# Designing a nanobody against a DUF3572 protein

The target is a DUF3572 domain-containing protein from Kiloniellaceae.

Target sequence: MISEKEQAEQLAASALSWIAQDPDRLGRFLAICGVGPAEIRERVGDPAFMGGILDFLLAHEPDLIEFAEWAGVEPSFPMQIRPALPGGEDYHYS

Starting nanobody, numbered sequentially along the chain: EVQLAESGGGLVEPGGSLRLSCAASGRTSSIGRMGWGRQAPGKQRELVATINPVDTTNYVDSVKGRFTISRDNAKNTVYLQMNSLKPEDTAVYYCNARPSRRKGRYYDSWGQGTQVTVSS

Every structure and binding effect described here is a computed prediction, not a measurement.

## 1. Mutant P53V/D55S

With P53V/D55S in CDR2, predicted affinity rises sharply. Pro53 rests against target Ser14 and Ala71. Valine keeps both, adds Trp70 and forms a backbone-to-backbone hydrogen bond with Ala71, plausibly because it has the amide hydrogen that proline lacks. Ser55 grazes target Gln10, where aspartate had no steady partner. Although contacts with target Val73 and Asp22 disappear, the pair becomes the working design.

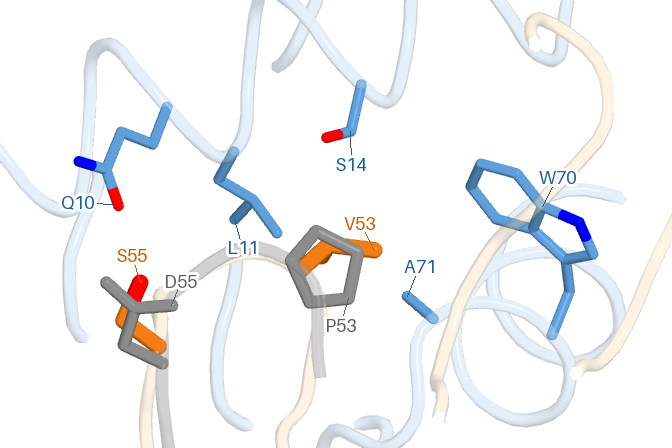
P53V/D55S near target Gln10, Ser14, Trp70 and Ala71, with old side chains gray, new ones orange and target residues blue. Throughout, dashed lines are the polar contacts of just the one model drawn; some don't hold up in repeat predictions, and the text doesn't count them.

## 2. Mutant I31S/V54S

I31S/V54S ranks worse than the working design. CDR1 position 31 only brushes target Trp70 either way. In CDR2, Val54 nestles among target Gln7, Gln10, Leu11 and Phe77; serine keeps Phe77 and hydrogen-bonds to the Gln7 backbone. Polar contacts shift elsewhere too, but lost nonpolar packing is a likely cost.

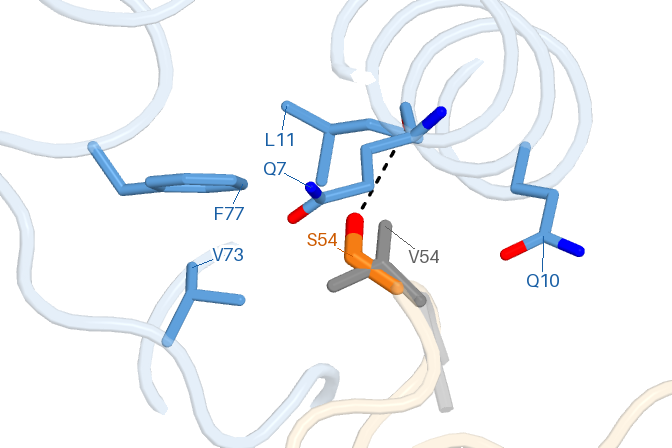
V54S among target Gln7, Gln10, Leu11 and Phe77.

## 3. Mutant S30K/R98V

The modelled interaction gets much weaker with S30K/R98V. Lys30 in CDR1 preserves its backbone bond to target Trp70 and leans on Gln21. In CDR3, Val98 lies against target Trp70 but loses arginine's hydrogen bonds to Glu69 and Trp70, suggesting that this acidic site prefers a long, basic side chain.

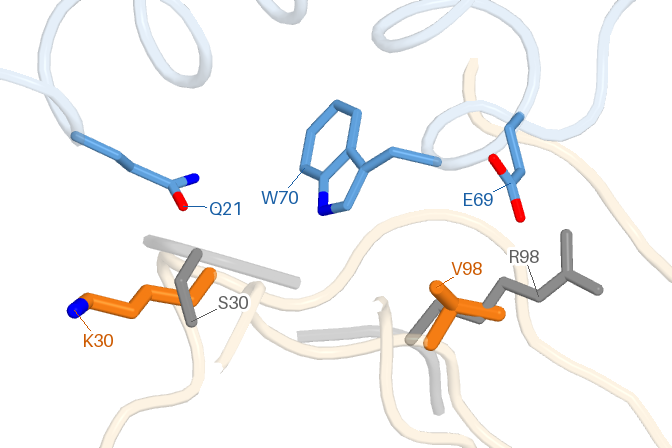
S30K/R98V beside target Gln21, Glu69 and Trp70.

## 4. Mutant G32I/Y106F

G32I/Y106F ranks far worse and has no reliable placement on the target. Gly32 in CDR1 sits at the edge of target Trp70, while Tyr106 in CDR3 covers Glu69 and Trp70. Replacing glycine may crowd or strain the loop, though the loss of tyrosine's hydroxyl could also contribute.

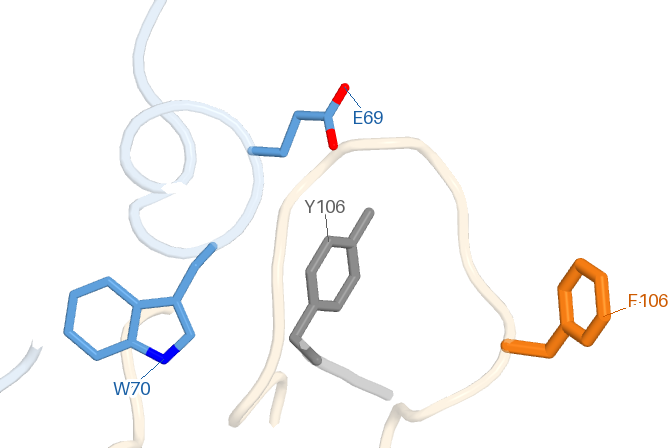
Y106F overlaid on the working design's pose, near target Glu69 and Trp70.

## 5. Mutant R33A/S100A

R33A/S100A leaves predicted affinity about level, and neither edit is kept. Ala33 in CDR1 gives up arginine's contact with target Gly72 but retains the backbone bond to Trp70, so the main chain seems to matter most here. In CDR3, Ala100 settles against target Gln21 and Trp70, which serine only skims.

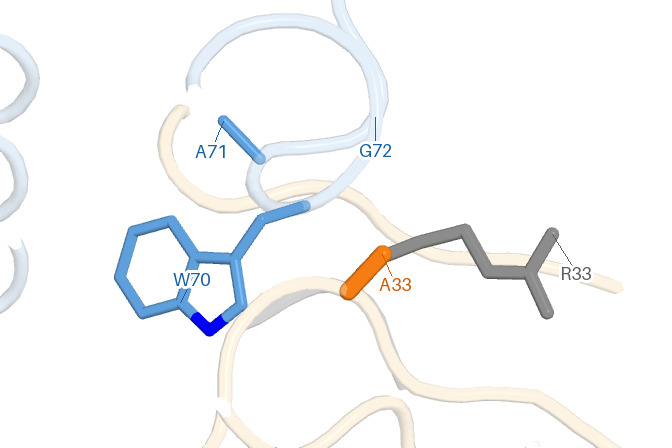
R33A beside target Trp70, Ala71 and Gly72.

## 6. Mutant N52H/S100P

Predicted affinity falls steeply with N52H/S100P, and the binding arrangement becomes uncertain. Asn52 in CDR2 hydrogen-bonds to the backbone of target Gly72. Histidine's ring may fit there poorly, or proline at position 100 may distort CDR3.

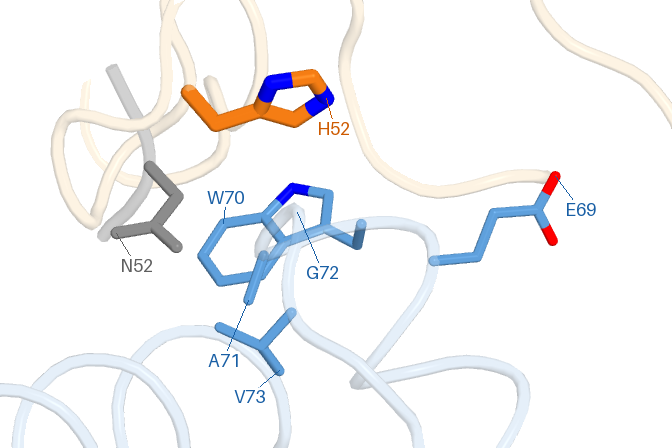
N52H near target Ala71, Gly72 and Val73.

## 7. Mutant G32K/V53I

G32K/V53I ranks far below the working design, with no dependable model of the complex. Both edits add bulk near target Trp70, one replacing CDR1's flexible glycine and the other enlarging CDR2's valine. Crowding is a reasonable guess.

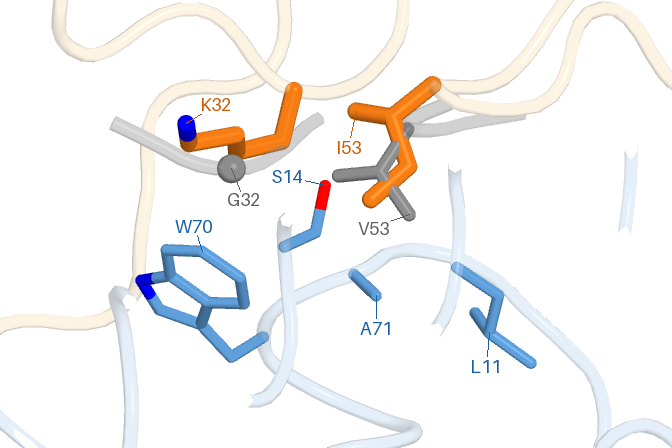
G32K/V53I near target Leu11, Ser14, Trp70 and Ala71.

## 8. Mutant S29E/V53L

S29E/V53L weakens the modelled interaction. Glu29 in CDR1 bonds through its backbone to target Ser17 and Gln21 but loses serine's side-chain bond to Gln21. Leu53 keeps valine's partners, yet neighbouring Val54 leaves target Gln10, perhaps displaced by the longer side chain.

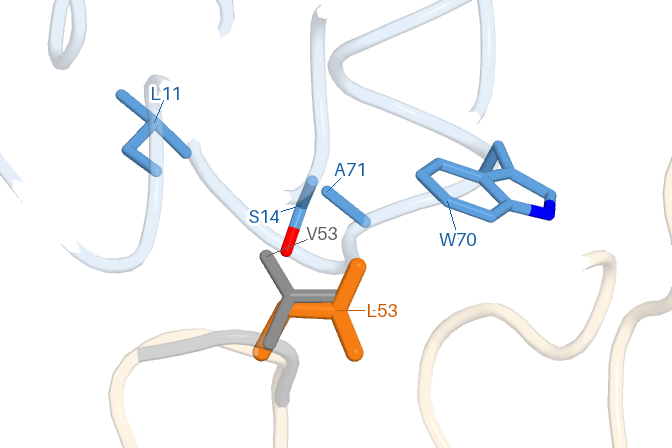
V53L beside target Ser14, Trp70 and Ala71.

## 9. Mutant V54H/S100R

For V54H/S100R, the ranking is much worse and the pose unresolved. Histidine puts a polar ring where binder Val54 meets target Leu11 and Phe77, and arginine replaces a small residue near target Trp18, Gln21 and Trp70. Either could be too large.

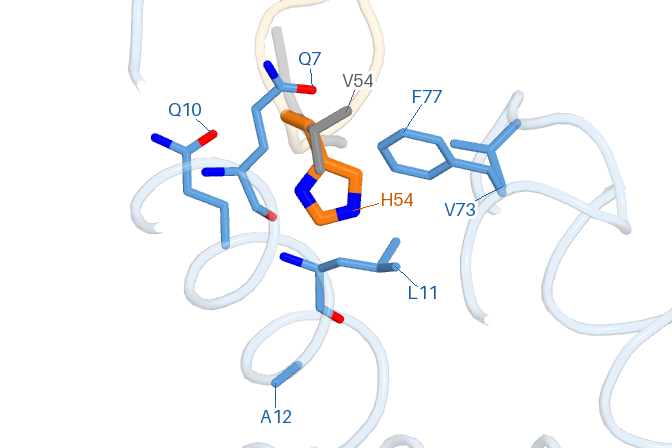
V54H overlaid on the working design's pose, among target Gln7, Gln10, Leu11 and Phe77.

## 10. Mutant V53I/S100N

Predicted affinity falls with V53I/S100N. Asn100 gains a hydrogen bond to target Gln21, but Ile53 loses Trp70, and CDR1 loses backbone bonds to target Ser17 and Trp70. Because Ile53 allows a defined pose here, G32K is the likelier cause of the disruption in mutant 7.

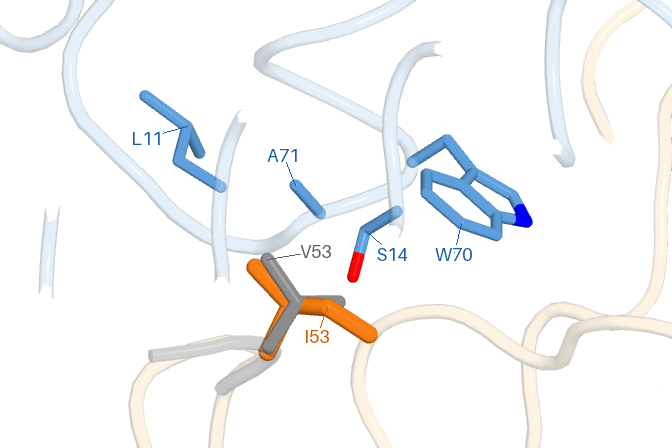
V53I beside target Ser14, Trp70 and Ala71.

## 11. Mutant S29Y/N52I

S29Y/N52I ranks far worse, leaving no trustworthy pose. Tyrosine is much bulkier than the CDR1 serine beside target Ser17 and Gln21. Isoleucine cannot reproduce the side-chain bond from binder Asn52 to target Gly72, which may matter more.

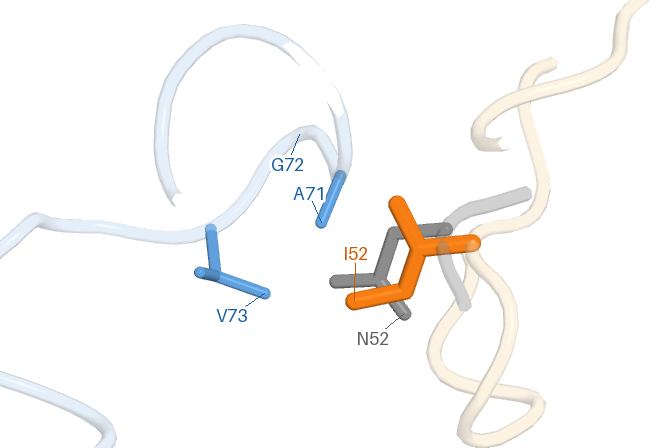
N52I beside target Ala71, Gly72 and Val73.

## 12. Mutant R98K/Y106Q

The modelled interaction gets stronger with R98K/Y106Q, both in CDR3. Arg98 bonds to the backbone of target Glu69; lysine instead forms a salt bridge with its carboxylate, packs against Glu69 and Trp70, and keeps the backbone bond to Trp70. Gln106 trades tyrosine's packing for a hydrogen bond to the backbone of target Glu66. Both appear suited to this acidic stretch, and the mutant becomes the working design.

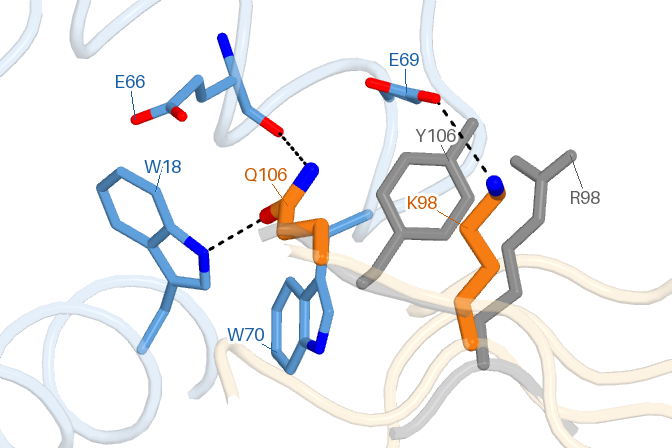
R98K/Y106Q near target Trp18, Glu66, Glu69 and Trp70.

## 13. Mutant S30A/P99V

S30A/P99V ranks better and is carried forward. Ala30 in CDR1 keeps serine's contacts with target Gln21 and Trp70, and Val99 in CDR3, like proline, scarcely reaches Trp70. Binder Gln106 now lies against that ring, but the edited residues' own contacts do not explain the gain.

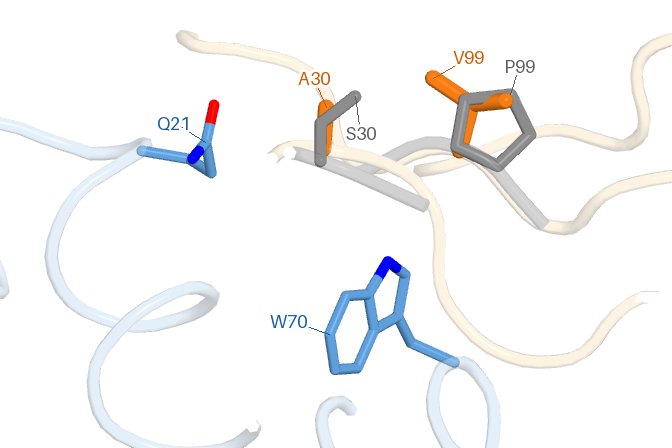
S30A/P99V near target Gln21 and Trp70.

## 14. Mutant A30I/G32R

With A30I/G32R, predicted affinity drops greatly and no clear pose emerges. Both edits enlarge small CDR1 residues facing target Trp70. Every replacement of Gly32 has ended this way, which suggests a need for glycine, although each came with another edit.

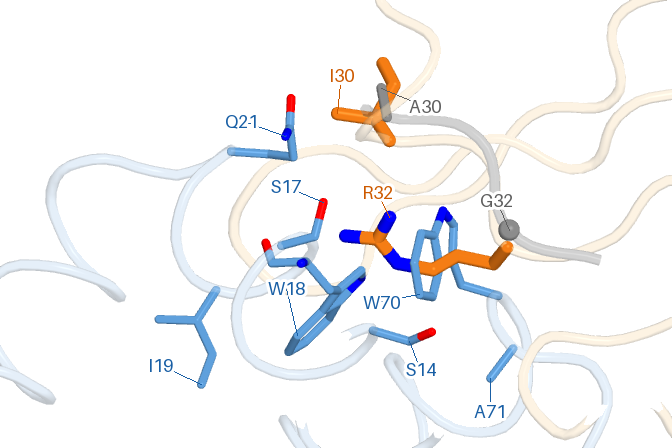
A30I/G32R overlaid on the working design's pose, near target Ser17, Trp18, Gln21 and Trp70.

## 15. Mutant S29G/G104H

S29G/G104H ranks about the same and is not adopted. Gly29 keeps the backbone bonds to target Ser17 and Gln21, so serine's hydroxyl appears dispensable. His104 in CDR3 has only the faint contact with target Glu66 that glycine had.

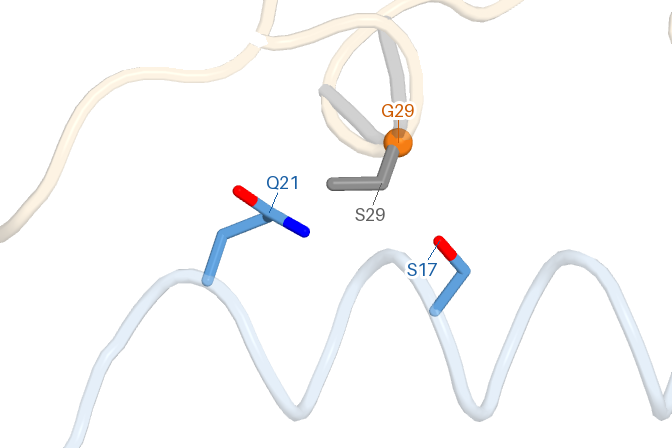
S29G beside target Ser17 and Gln21.

## 16. Mutant N52Y/Q106N

N52Y/Q106N makes the modelled interaction far weaker. Asn106 keeps glutamine's links to target Trp18, Glu66 and Trp70 and adds hydrogen bonds to Glu66 and Glu69. However, Tyr52 loses the bond to target Gly72, and binder Val54 leaves Gln7, Gln10 and Phe77. Disturbing CDR2 probably outweighs the new bonds.

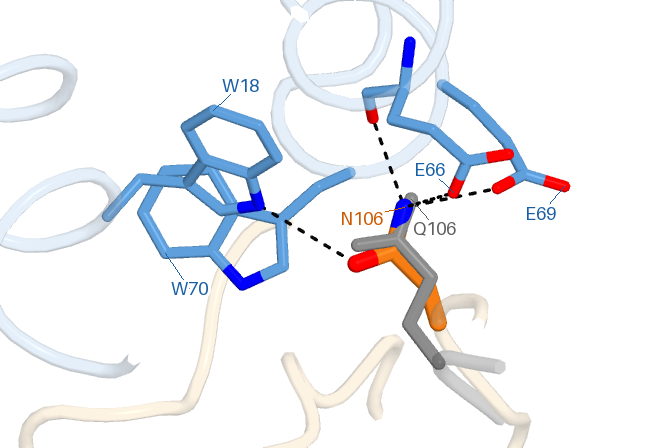
Q106N among target Trp18, Glu66, Glu69 and Trp70.

## The final design

The best design is mutant 13, carrying S30A/P53V/D55S/R98K/P99V/Y106Q. It ranks far better than the start and has a confidently predicted interface.

Final sequence: EVQLAESGGGLVEPGGSLRLSCAASGRTSAIGRMGWGRQAPGKQRELVATINVVSTTNYVDSVKGRFTISRDNAKNTVYLQMNSLKPEDTAVYYCNAKVSRRKGRQYDSWGQGTQVTVSS

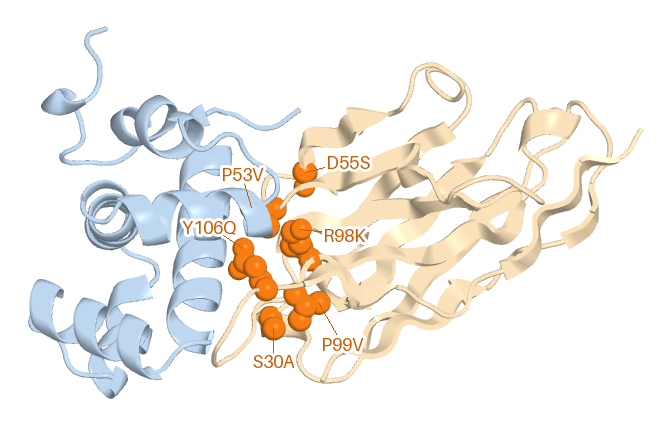
The final complex, with the target pale blue, the binder pale orange and side chains that differ from the start as orange spheres.

## What this target wants

The predictions favor a binder that surrounds target Trp70. CDR1 relies on backbone hydrogen bonds from positions 29, 30 and 33, with small residues at 29 and 30 and glycine at 32. Binder Arg27 also bonds to target Gln21.

CDR2 does best with Asn52 bonding to target Gly72, Val53 pairing with the Ala71 backbone, and a compact, nonpolar Val54 against Leu11 and Phe77. In CDR3, the favored residues are Lys98 beside target Glu69, although that salt bridge is absent from the final model, a small residue at 100, and Gln106 reaching target Trp18 and Glu66.

Because edits came in pairs, these preferences remain inferences. The predictions argue against bulk at binder positions 32 and 100, replacing Asn52, enlarging Val53, polar residues at 54, and adding hydrogen bonds at the expense of existing packing.